# Editing a minibinder against a Paenibacillus Fe/B12 periplasmic-binding domain

The target is an Fe/B12 periplasmic-binding domain-containing protein from Paenibacillus, possibly just one domain of it.

Target sequence: MALIRPLDSLVRVHSASHRTGAVLYHDLGLPVPLFVADTSDTAYHISVDRLPAVHASHYFLLSHELMQEGISATEQRVWGMLDTVERQHIHSVDAATWIGCYGPTGINGIVDQIAQALLA

Its site combines a largely hydrophobic helical face (Val111, Ala115, Leu118, Leu119) with Asp112, nearby Leu28, Leu30 and Pro31, and a polar edge at Ser57 and His58. A 72-residue minibinder meets it with two helices.

Starting binder: SLRMFLRPVKRILNYAARKKGRKLSEKEKRKVLRNMIDINAAGLGGKGKKAFLKKVSKYTDKELIKMVRELN

Folding the sequences together gives this model.
Amino acid sequence: MALIRPLDSLVRVHSASHRTGAVLYHDLGLPVPLFVADTSDTAYHISVDRLPAVHASHYFLLSHELMQEGISATEQRVWGMLDTVERQHIHSVDAATWIGCYGPTGINGIVDQIAQALLA
Amino acid sequence: SLRMFLRPVKRILNYAARKKGRKLSEKEKRKVLRNMIDINAAGLGGKGKKAFLKKVSKYTDKELIKMVRELN
């Protein structure tokens, strides 16, 4: 399972060392993508074209849609790139709440959203 | 091992039931199980993926859910 964040022209692929990544990979015990399994850094930054190399079946996409009027050009390219890979599940989540609210209520909200996504 | 896969499944099912404030239906449990199989298979890749899918295929979804419920 991958946690990704579209930025200006690049995509962050978060590792288990990232605070929100740790919720997925340590607290819930979900498998970290091999692409970021061996780094002590919180993420790798890659071009959108490199996303297929992540080899995940499920993506949590940290969207900035609520902070912006609509989906950014980079976020649109991420959706387009991931749509070329068969049998993927893409879960769009609000970036501000997932990486800006680390209190107990914020972490519980992230866990609840992960569980709800896996029910859908 | 199959047990290492079943523990995260149990955690997710417990969190989902807590959030809904009720027991999950069998359909809901099967949905989580199938998503978790895909996630784990993709995380293993290659030969590990094939071995894991072969092991899982020996059980029905109902049997796997029972194994999750009975996990220590």
């Amino acid at each position: 399972m991958a946690l990704i964040r579209p930025l200006d022209s690049l995509v962050r692929v978060h590792s288990a060392s990232h605070r929100t990544g740790a919720v997925l990979y340590h607290d819930l015990g979900l498998p970290v993508p091999l692409f970021v399994a061996d780094t002590s850094d919180t993420a790798y930054h890659i071009s959108v074209d490199r996303l297929p190399a992540v080899h995940a079946s499920h993506y949590f996409l940290l969207s900035h849609e609520l902070m912006q009027e609509g989906i950014s050009a980079t976020e649109q390219r991420v959706w387009g790139m991931l749509d070329t890979v068969e049998r993927q599940h893409i879960h769009s989540v609000d970036a501000a709440t997932w990486i800006g609210c680390y209190g107990p209520t914020g972490i519980n909200g992230i866990v609840d959203q992960i569980a709800q996504a896996l029910l859908a | 091992s199959l047990r290492m896969f079943l523990r995260p499944v149990k955690r997710i099912l417990n969190y989902a039931a807590r959030k809904k404030g009720r027991k999950l239906s069998e359909k809901e449990k099967r949905k989580v199980l199938r998503n978790m199989i895909d996630i784990n298979a993709a995380g293993l890749g290659g030969k590990g993926k094939k071995a894991f899918l072969k092991k899982v295929s020996k059980y029905t979804d109902k049997e796997l859910i029972k194994m999750v419920r009975e996990l220590n």

Every structure and outcome here is a computed prediction, not a laboratory measurement. Each step edits the best binder so far, called the template.

## Step 1: K19D and I39Q

Together, K19D and I39Q are predicted to be highly detrimental to binding. No reliable pose emerges. Binder Lys19 lies against target Asp112, which would likely repel aspartate, while glutamine brings polarity where Ile39 meets target Met1, Pro31, His58 and Leu118. Either edit could be responsible.

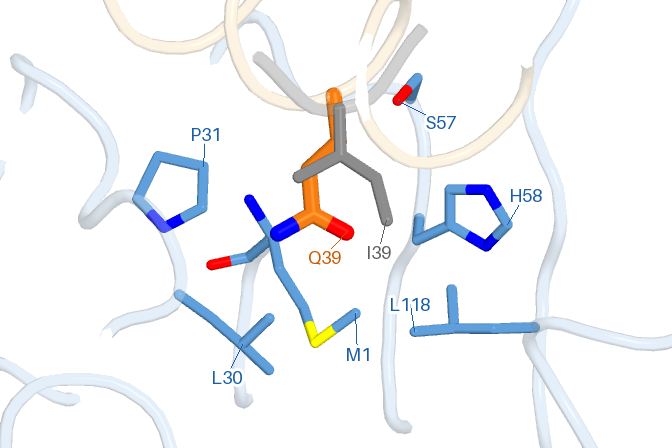
I39Q near target Met1, Pro31, His58 and Leu118, with the old side chain gray, the new one orange and target residues blue. These views use one predicted model apiece and draw its polar contacts as dashes; the text counts only contacts that most of the models share.

## Step 2: K19R and K31R

The K19R/K31R variant's predicted affinity stays about level with the template's. Both positions keep their positive charge and their partners: Arg19 touches target Asp112, and Arg31 rests on target Leu119 and Ala120, hydrogen-bonding to the latter's backbone. The template stays.

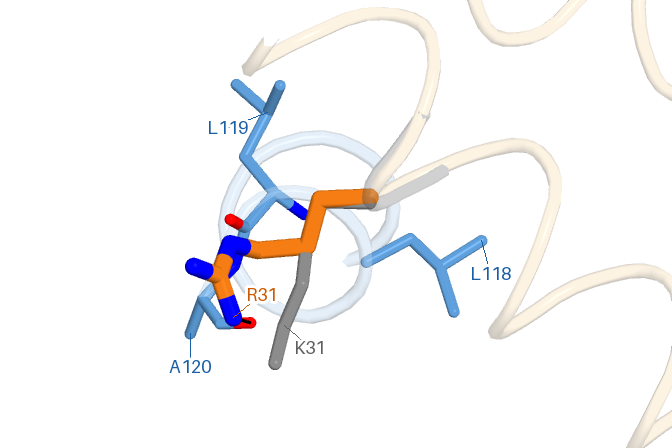
K31R beside target Leu118, Leu119 and Ala120.

## Step 3: G43S

In the model, G43S makes the binder hold the target better. Gly43, in helix 2, only grazes target Pro31 and Leu34, whereas serine settles against Pro31. Binder Ile39 loses touch with target Leu118, but filling a small gap and steadying the helix plausibly outweigh that. G43S joins the template.

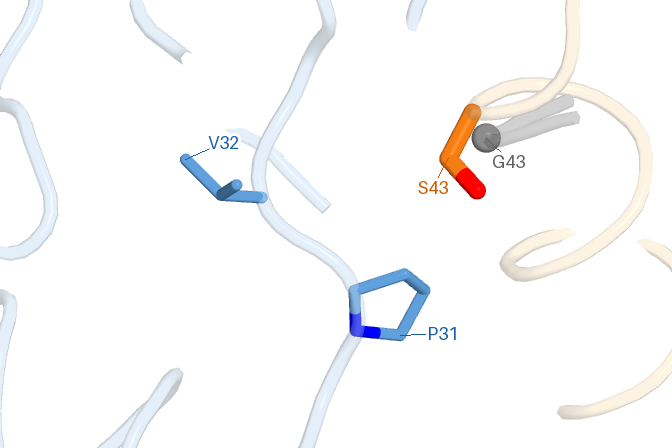
G43S beside target Pro31 and Val32.

## Step 4: K31R and N35R

Applied to this template, K31R and N35R are predicted to harm binding severely. Arg31 keeps lysine's contacts. Arg35 hydrogen-bonds to the target backbone at Ala117, Leu118 and Ala120 but gives up asparagine's contact with His58, and binder Ala42 leaves target Ala56. Since step 2 tolerated K31R, the long Arg35 is the likelier cause.

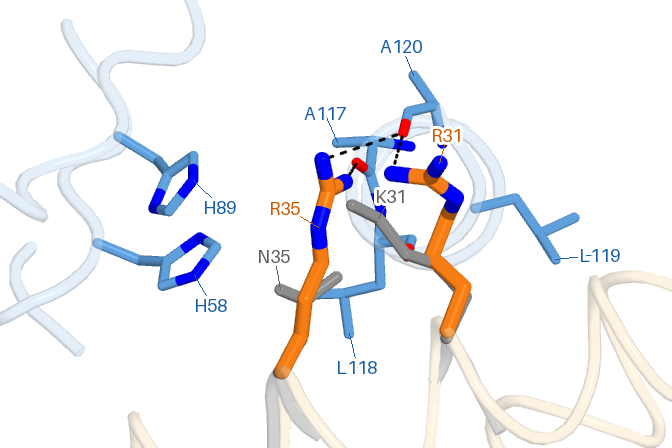
N35R and K31R near target His58 and Ala117 through Ala120.

## Step 5: K19H, N35H and I39N

With K19H, N35H and I39N, predicted affinity sinks far below the template's. Binder position 19 trades target Asp112 for Gln116, His35 lacks asparagine's hydrogen bond to the target's Leu118 backbone, and binder Asp38 loses its backbone bond to target Ser57. Asn39 adds hydrogen bonds to Ser57 and His58, which apparently cannot compensate.

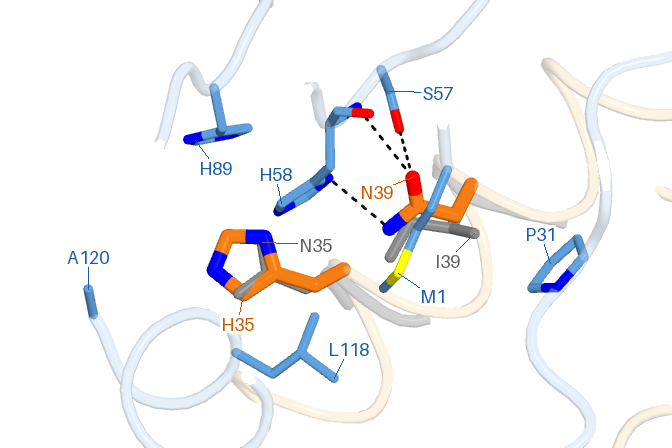
I39N and N35H near target Pro31, Ser57, His58 and Leu118.

## Step 6: A16R, M36Q and A42N

A16R, M36Q and A42N make the modelled binding much worse. The binder adopts a different pose. Its original residues touch target Leu119, Leu30 and Ala56, respectively; now Arg16 bonds to the target's His26 and Asp27 backbone, Gln36 bonds to Asp27, and Asn42 grazes target Arg19. Three nonpolar contacts go at once, so blame cannot be divided.

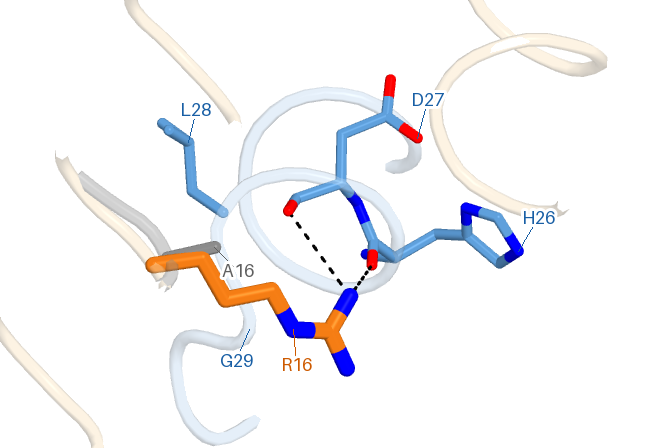
A16R near target His26 through Gly29, with the old binder laid onto the new pose.

## Step 7: E28S and V32L

The pair E28S and V32L is predicted to benefit binding. In helix 2, Ser28 largely gives up glutamate's contact with target Leu119, while Leu32 reaches both Leu118 and Leu119, where valine met only Leu119. On helix 1, Ile12 and Tyr15 leave target Leu28 for Ala115 and for Asn108 and Asp112, respectively. Fuller hydrophobic packing may explain the gain, though neither edit is isolated. Both enter the template.

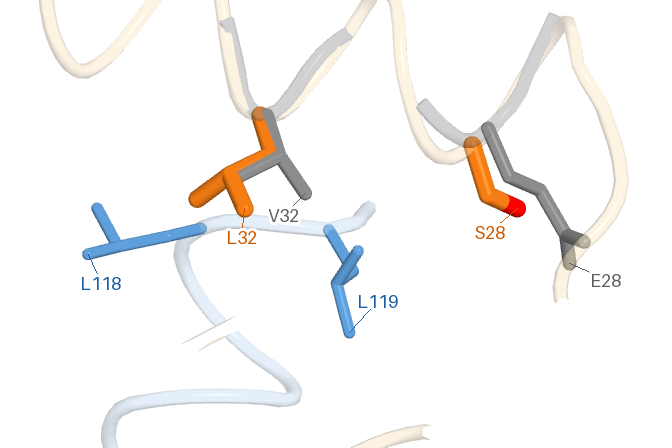
V32L and E28S beside target Leu118 and Leu119.

## Step 8: L32T

The L32T variant's computed affinity falls far below the template's. Threonine hydrogen-bonds to the target's Leu118 backbone but loses Leu119, and binder Ile12 and Tyr15 return to target Leu28. A short polar side chain seems a poor substitute for leucine on this greasy patch.

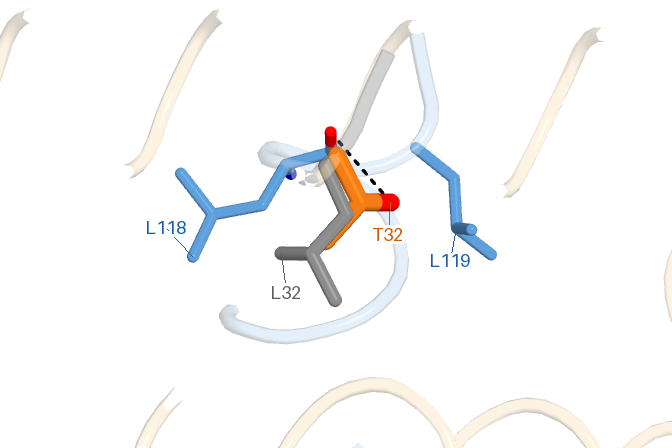
L32T beside target Leu118 and Leu119.

## Step 9: Y15Q and K19R

Y15Q with K19R makes the binder's predicted grip weaker. Like tyrosine, Gln15 touches target Val111 and hydrogen-bonds to Asn108 and Asp112, though it no longer packs against Asp112. Arg19 preserves lysine's salt bridge to Asp112. Such similar contacts do not readily explain the decline, and the template stays.

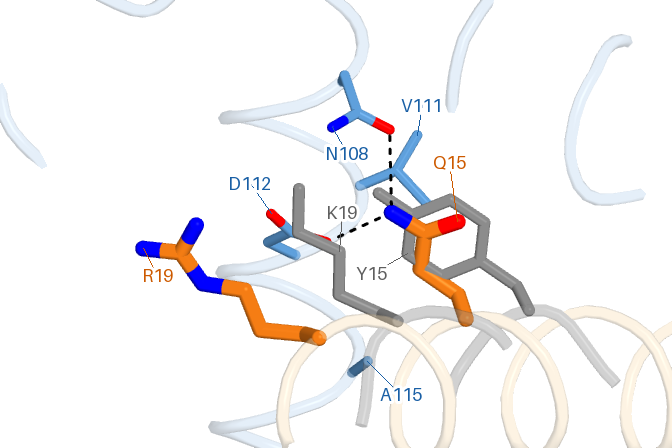
Y15Q and K19R near target Asn108, Val111 and Asp112.

## Step 10: Y15Q, N40F and L44K

Applied together, Y15Q, N40F and L44K are predicted to help binding. Gln15 fits against target Asn108, Val111 and Asp112, keeping tyrosine's hydrogen bond to Asp112. Phe40 lies on target Pro31, which asparagine only brushed, while position 44 still just skims target Leu34. Binder Asn35 and Met36 gain packing against target Leu118. Aromatic rings suit proline, making Phe40 a plausible but unproven contributor. All three edits carry forward.

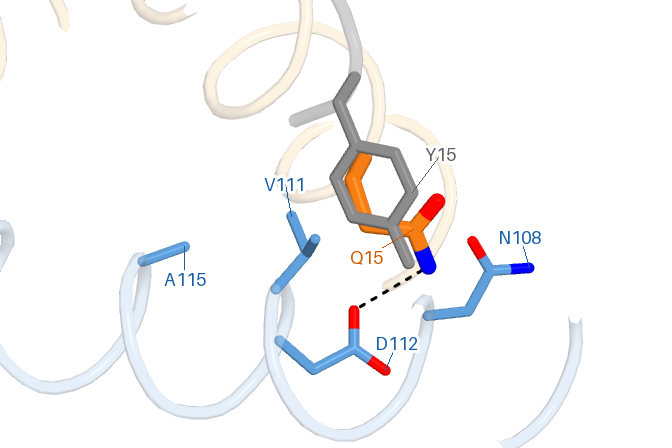
Y15Q beside target Asn108, Val111, Asp112 and Ala115.

## Step 11: D38T

The D38T variant's expected affinity drops far below the template's. The model finds no dependable pose. Binder Asp38 bonds to target Ser57 through its own backbone, so that contact does not explain the loss; branched threonine may disturb helix 2.

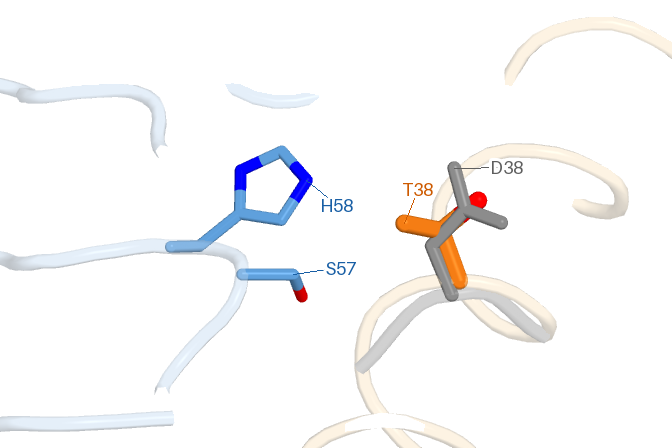
D38T near target Ser57 and His58, laid onto the template's pose.

## Step 12: N35I, M36A and D38Q

N35I, M36A and D38Q make predicted binding far worse. The binder has no convincing placement. Isoleucine lacks the amide with which Asn35 can bond to the target's Leu118 backbone, alanine is probably too short to replace Met36 on target Leu30 and Leu118, and Asp38 is removed. Any could matter.

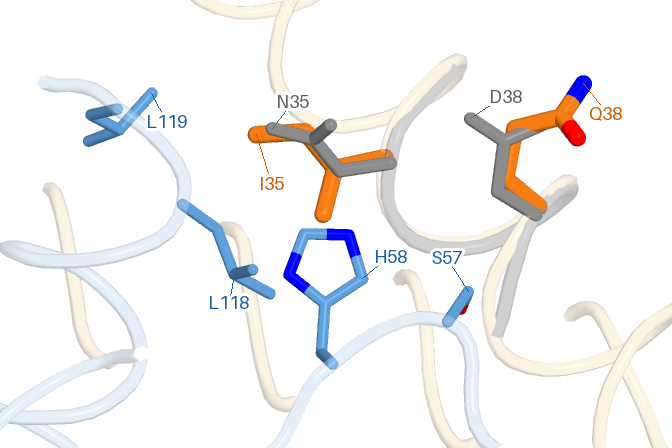
N35I and D38Q near target Ser57, His58 and Leu118, laid onto the template's pose.

## Step 13: K19N and S28Y

K19N and S28Y are predicted to be very damaging to binding. The pose becomes uncertain. Asparagine removes the positive charge facing target Asp112, and tyrosine adds bulk where serine scarcely reaches target Leu119. Their effects cannot be separated here.

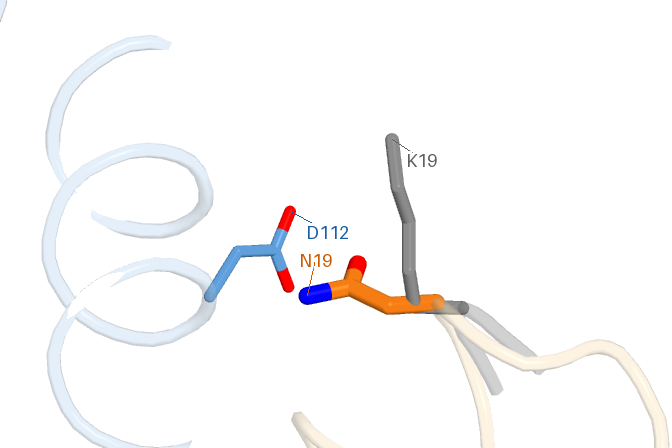
K19N near target Asp112, laid onto the template's pose.

## Step 14: L32W

The L32W variant's modelled affinity lies far below the template's. Tryptophan touches target Ile114 and Leu119 as well as leucine's partner Leu118, but binder Met36 loses Leu118. The large ring probably crowds the interface despite reaching more residues.

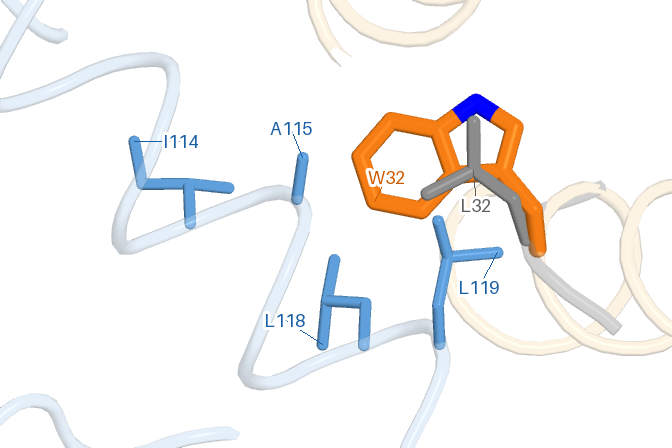
L32W beside target Ile114, Leu118 and Leu119.

## Step 15: L32K and N35H

L32K with N35H makes computed binding much poorer. No trustworthy complex forms. Lysine puts charge where binder Leu32 meets target Leu118, and histidine replaces the Asn35 that bonds to Leu118's backbone. Both may undermine the same anchor.

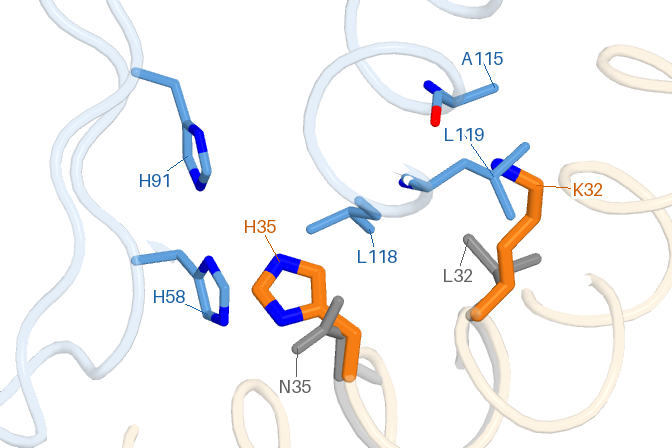
N35H and L32K near target His58, Leu118 and Leu119, laid onto the template's pose.

## Step 16: I12M and A42F

Applied to this binder, I12M and A42F are predicted to impair binding greatly. Met12 exchanges isoleucine's contact with target Ala115 for Leu28, Val111 and Ile114, and binder Gln15 loses target Asn108. Phe42 retains alanine's partners, target Ala56 and Ser57. Extra length or bulk may strain the fit, but the contacts are inconclusive.

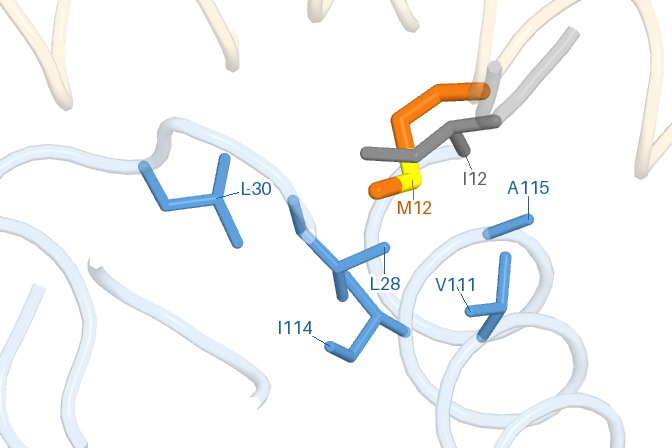
I12M among target Leu28, Val111, Ile114 and Ala115.

## Step 17: D38H

The D38H variant's predicted affinity sinks well below the template's, a large loss. Its placement is unreliable. As with threonine, the backbone bond to target Ser57 offers no explanation; aspartate's charge or shape may matter indirectly.

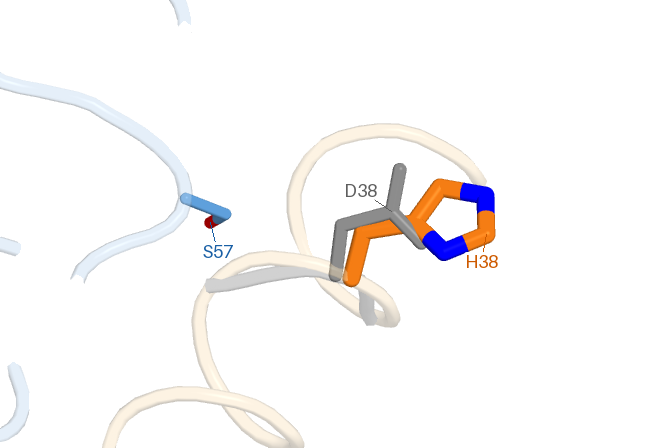
D38H near target Ser57, laid onto the template's pose.

## Step 18: K19Q

K19Q makes the binder's predicted hold much weaker. The model cannot place it with confidence. This lone edit removes the charge beside target Asp112. Because arginine was tolerated in step 2, while variants with aspartate, histidine or asparagine fared badly, positive charge is the likely requirement.

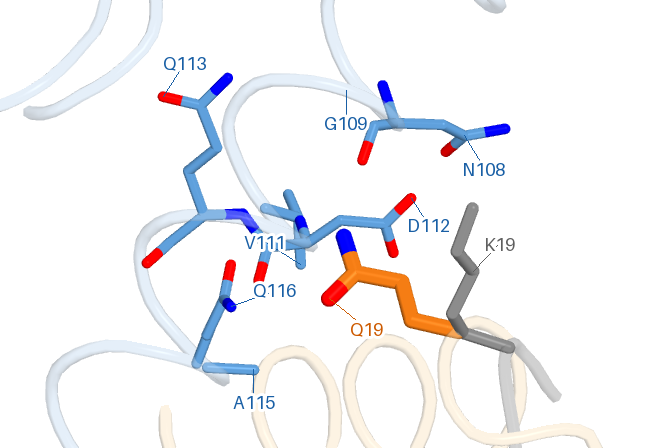
K19Q near target Asn108, Asp112 and Gln116, laid onto the template's pose.

## The best design

The best binder comes from step 10 and carries Y15Q, E28S, V32L, N40F, G43S and L44K. It is predicted to bind far better than the starting design, with a confidently modelled interface.

Final binder: SLRMFLRPVKRILNQAARKKGRKLSEKSKRKLLRNMIDIFAASKGGKGKKAFLKKVSKYTDKELIKMVRELN

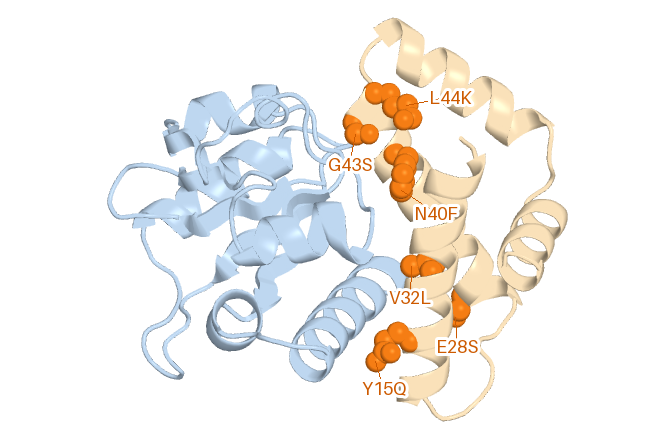
The final complex, with the target pale blue, the binder pale orange and side chains that differ from the start as orange spheres.

## What this target wants

The predictions favor a binder whose helix 2 covers target Leu118 with medium-sized hydrophobic side chains: Leu32, Met36 and Ile39. Position 32 is particular, accepting neither threonine nor tryptophan. Binder Asn35 supplies a compact hydrogen-bond donor to the target's Leu118 backbone, and Asp38 is best kept, although its role is unclear.

Around target Pro31, the predictions favor serine over glycine at binder position 43, and the best design adds Phe40 and keeps a small Ala42 against target Ala56 and Ser57. On helix 1, they favor a positive residue at 19 facing target Asp112, with a hydrogen-bonding side chain at 15 and Ile12 against target Ala115.

Avoid removing that positive charge, crowding position 32, or trading hydrophobic packing for polar groups. In these models, extra contacts and hydrogen bonds often accompany weaker predicted binding.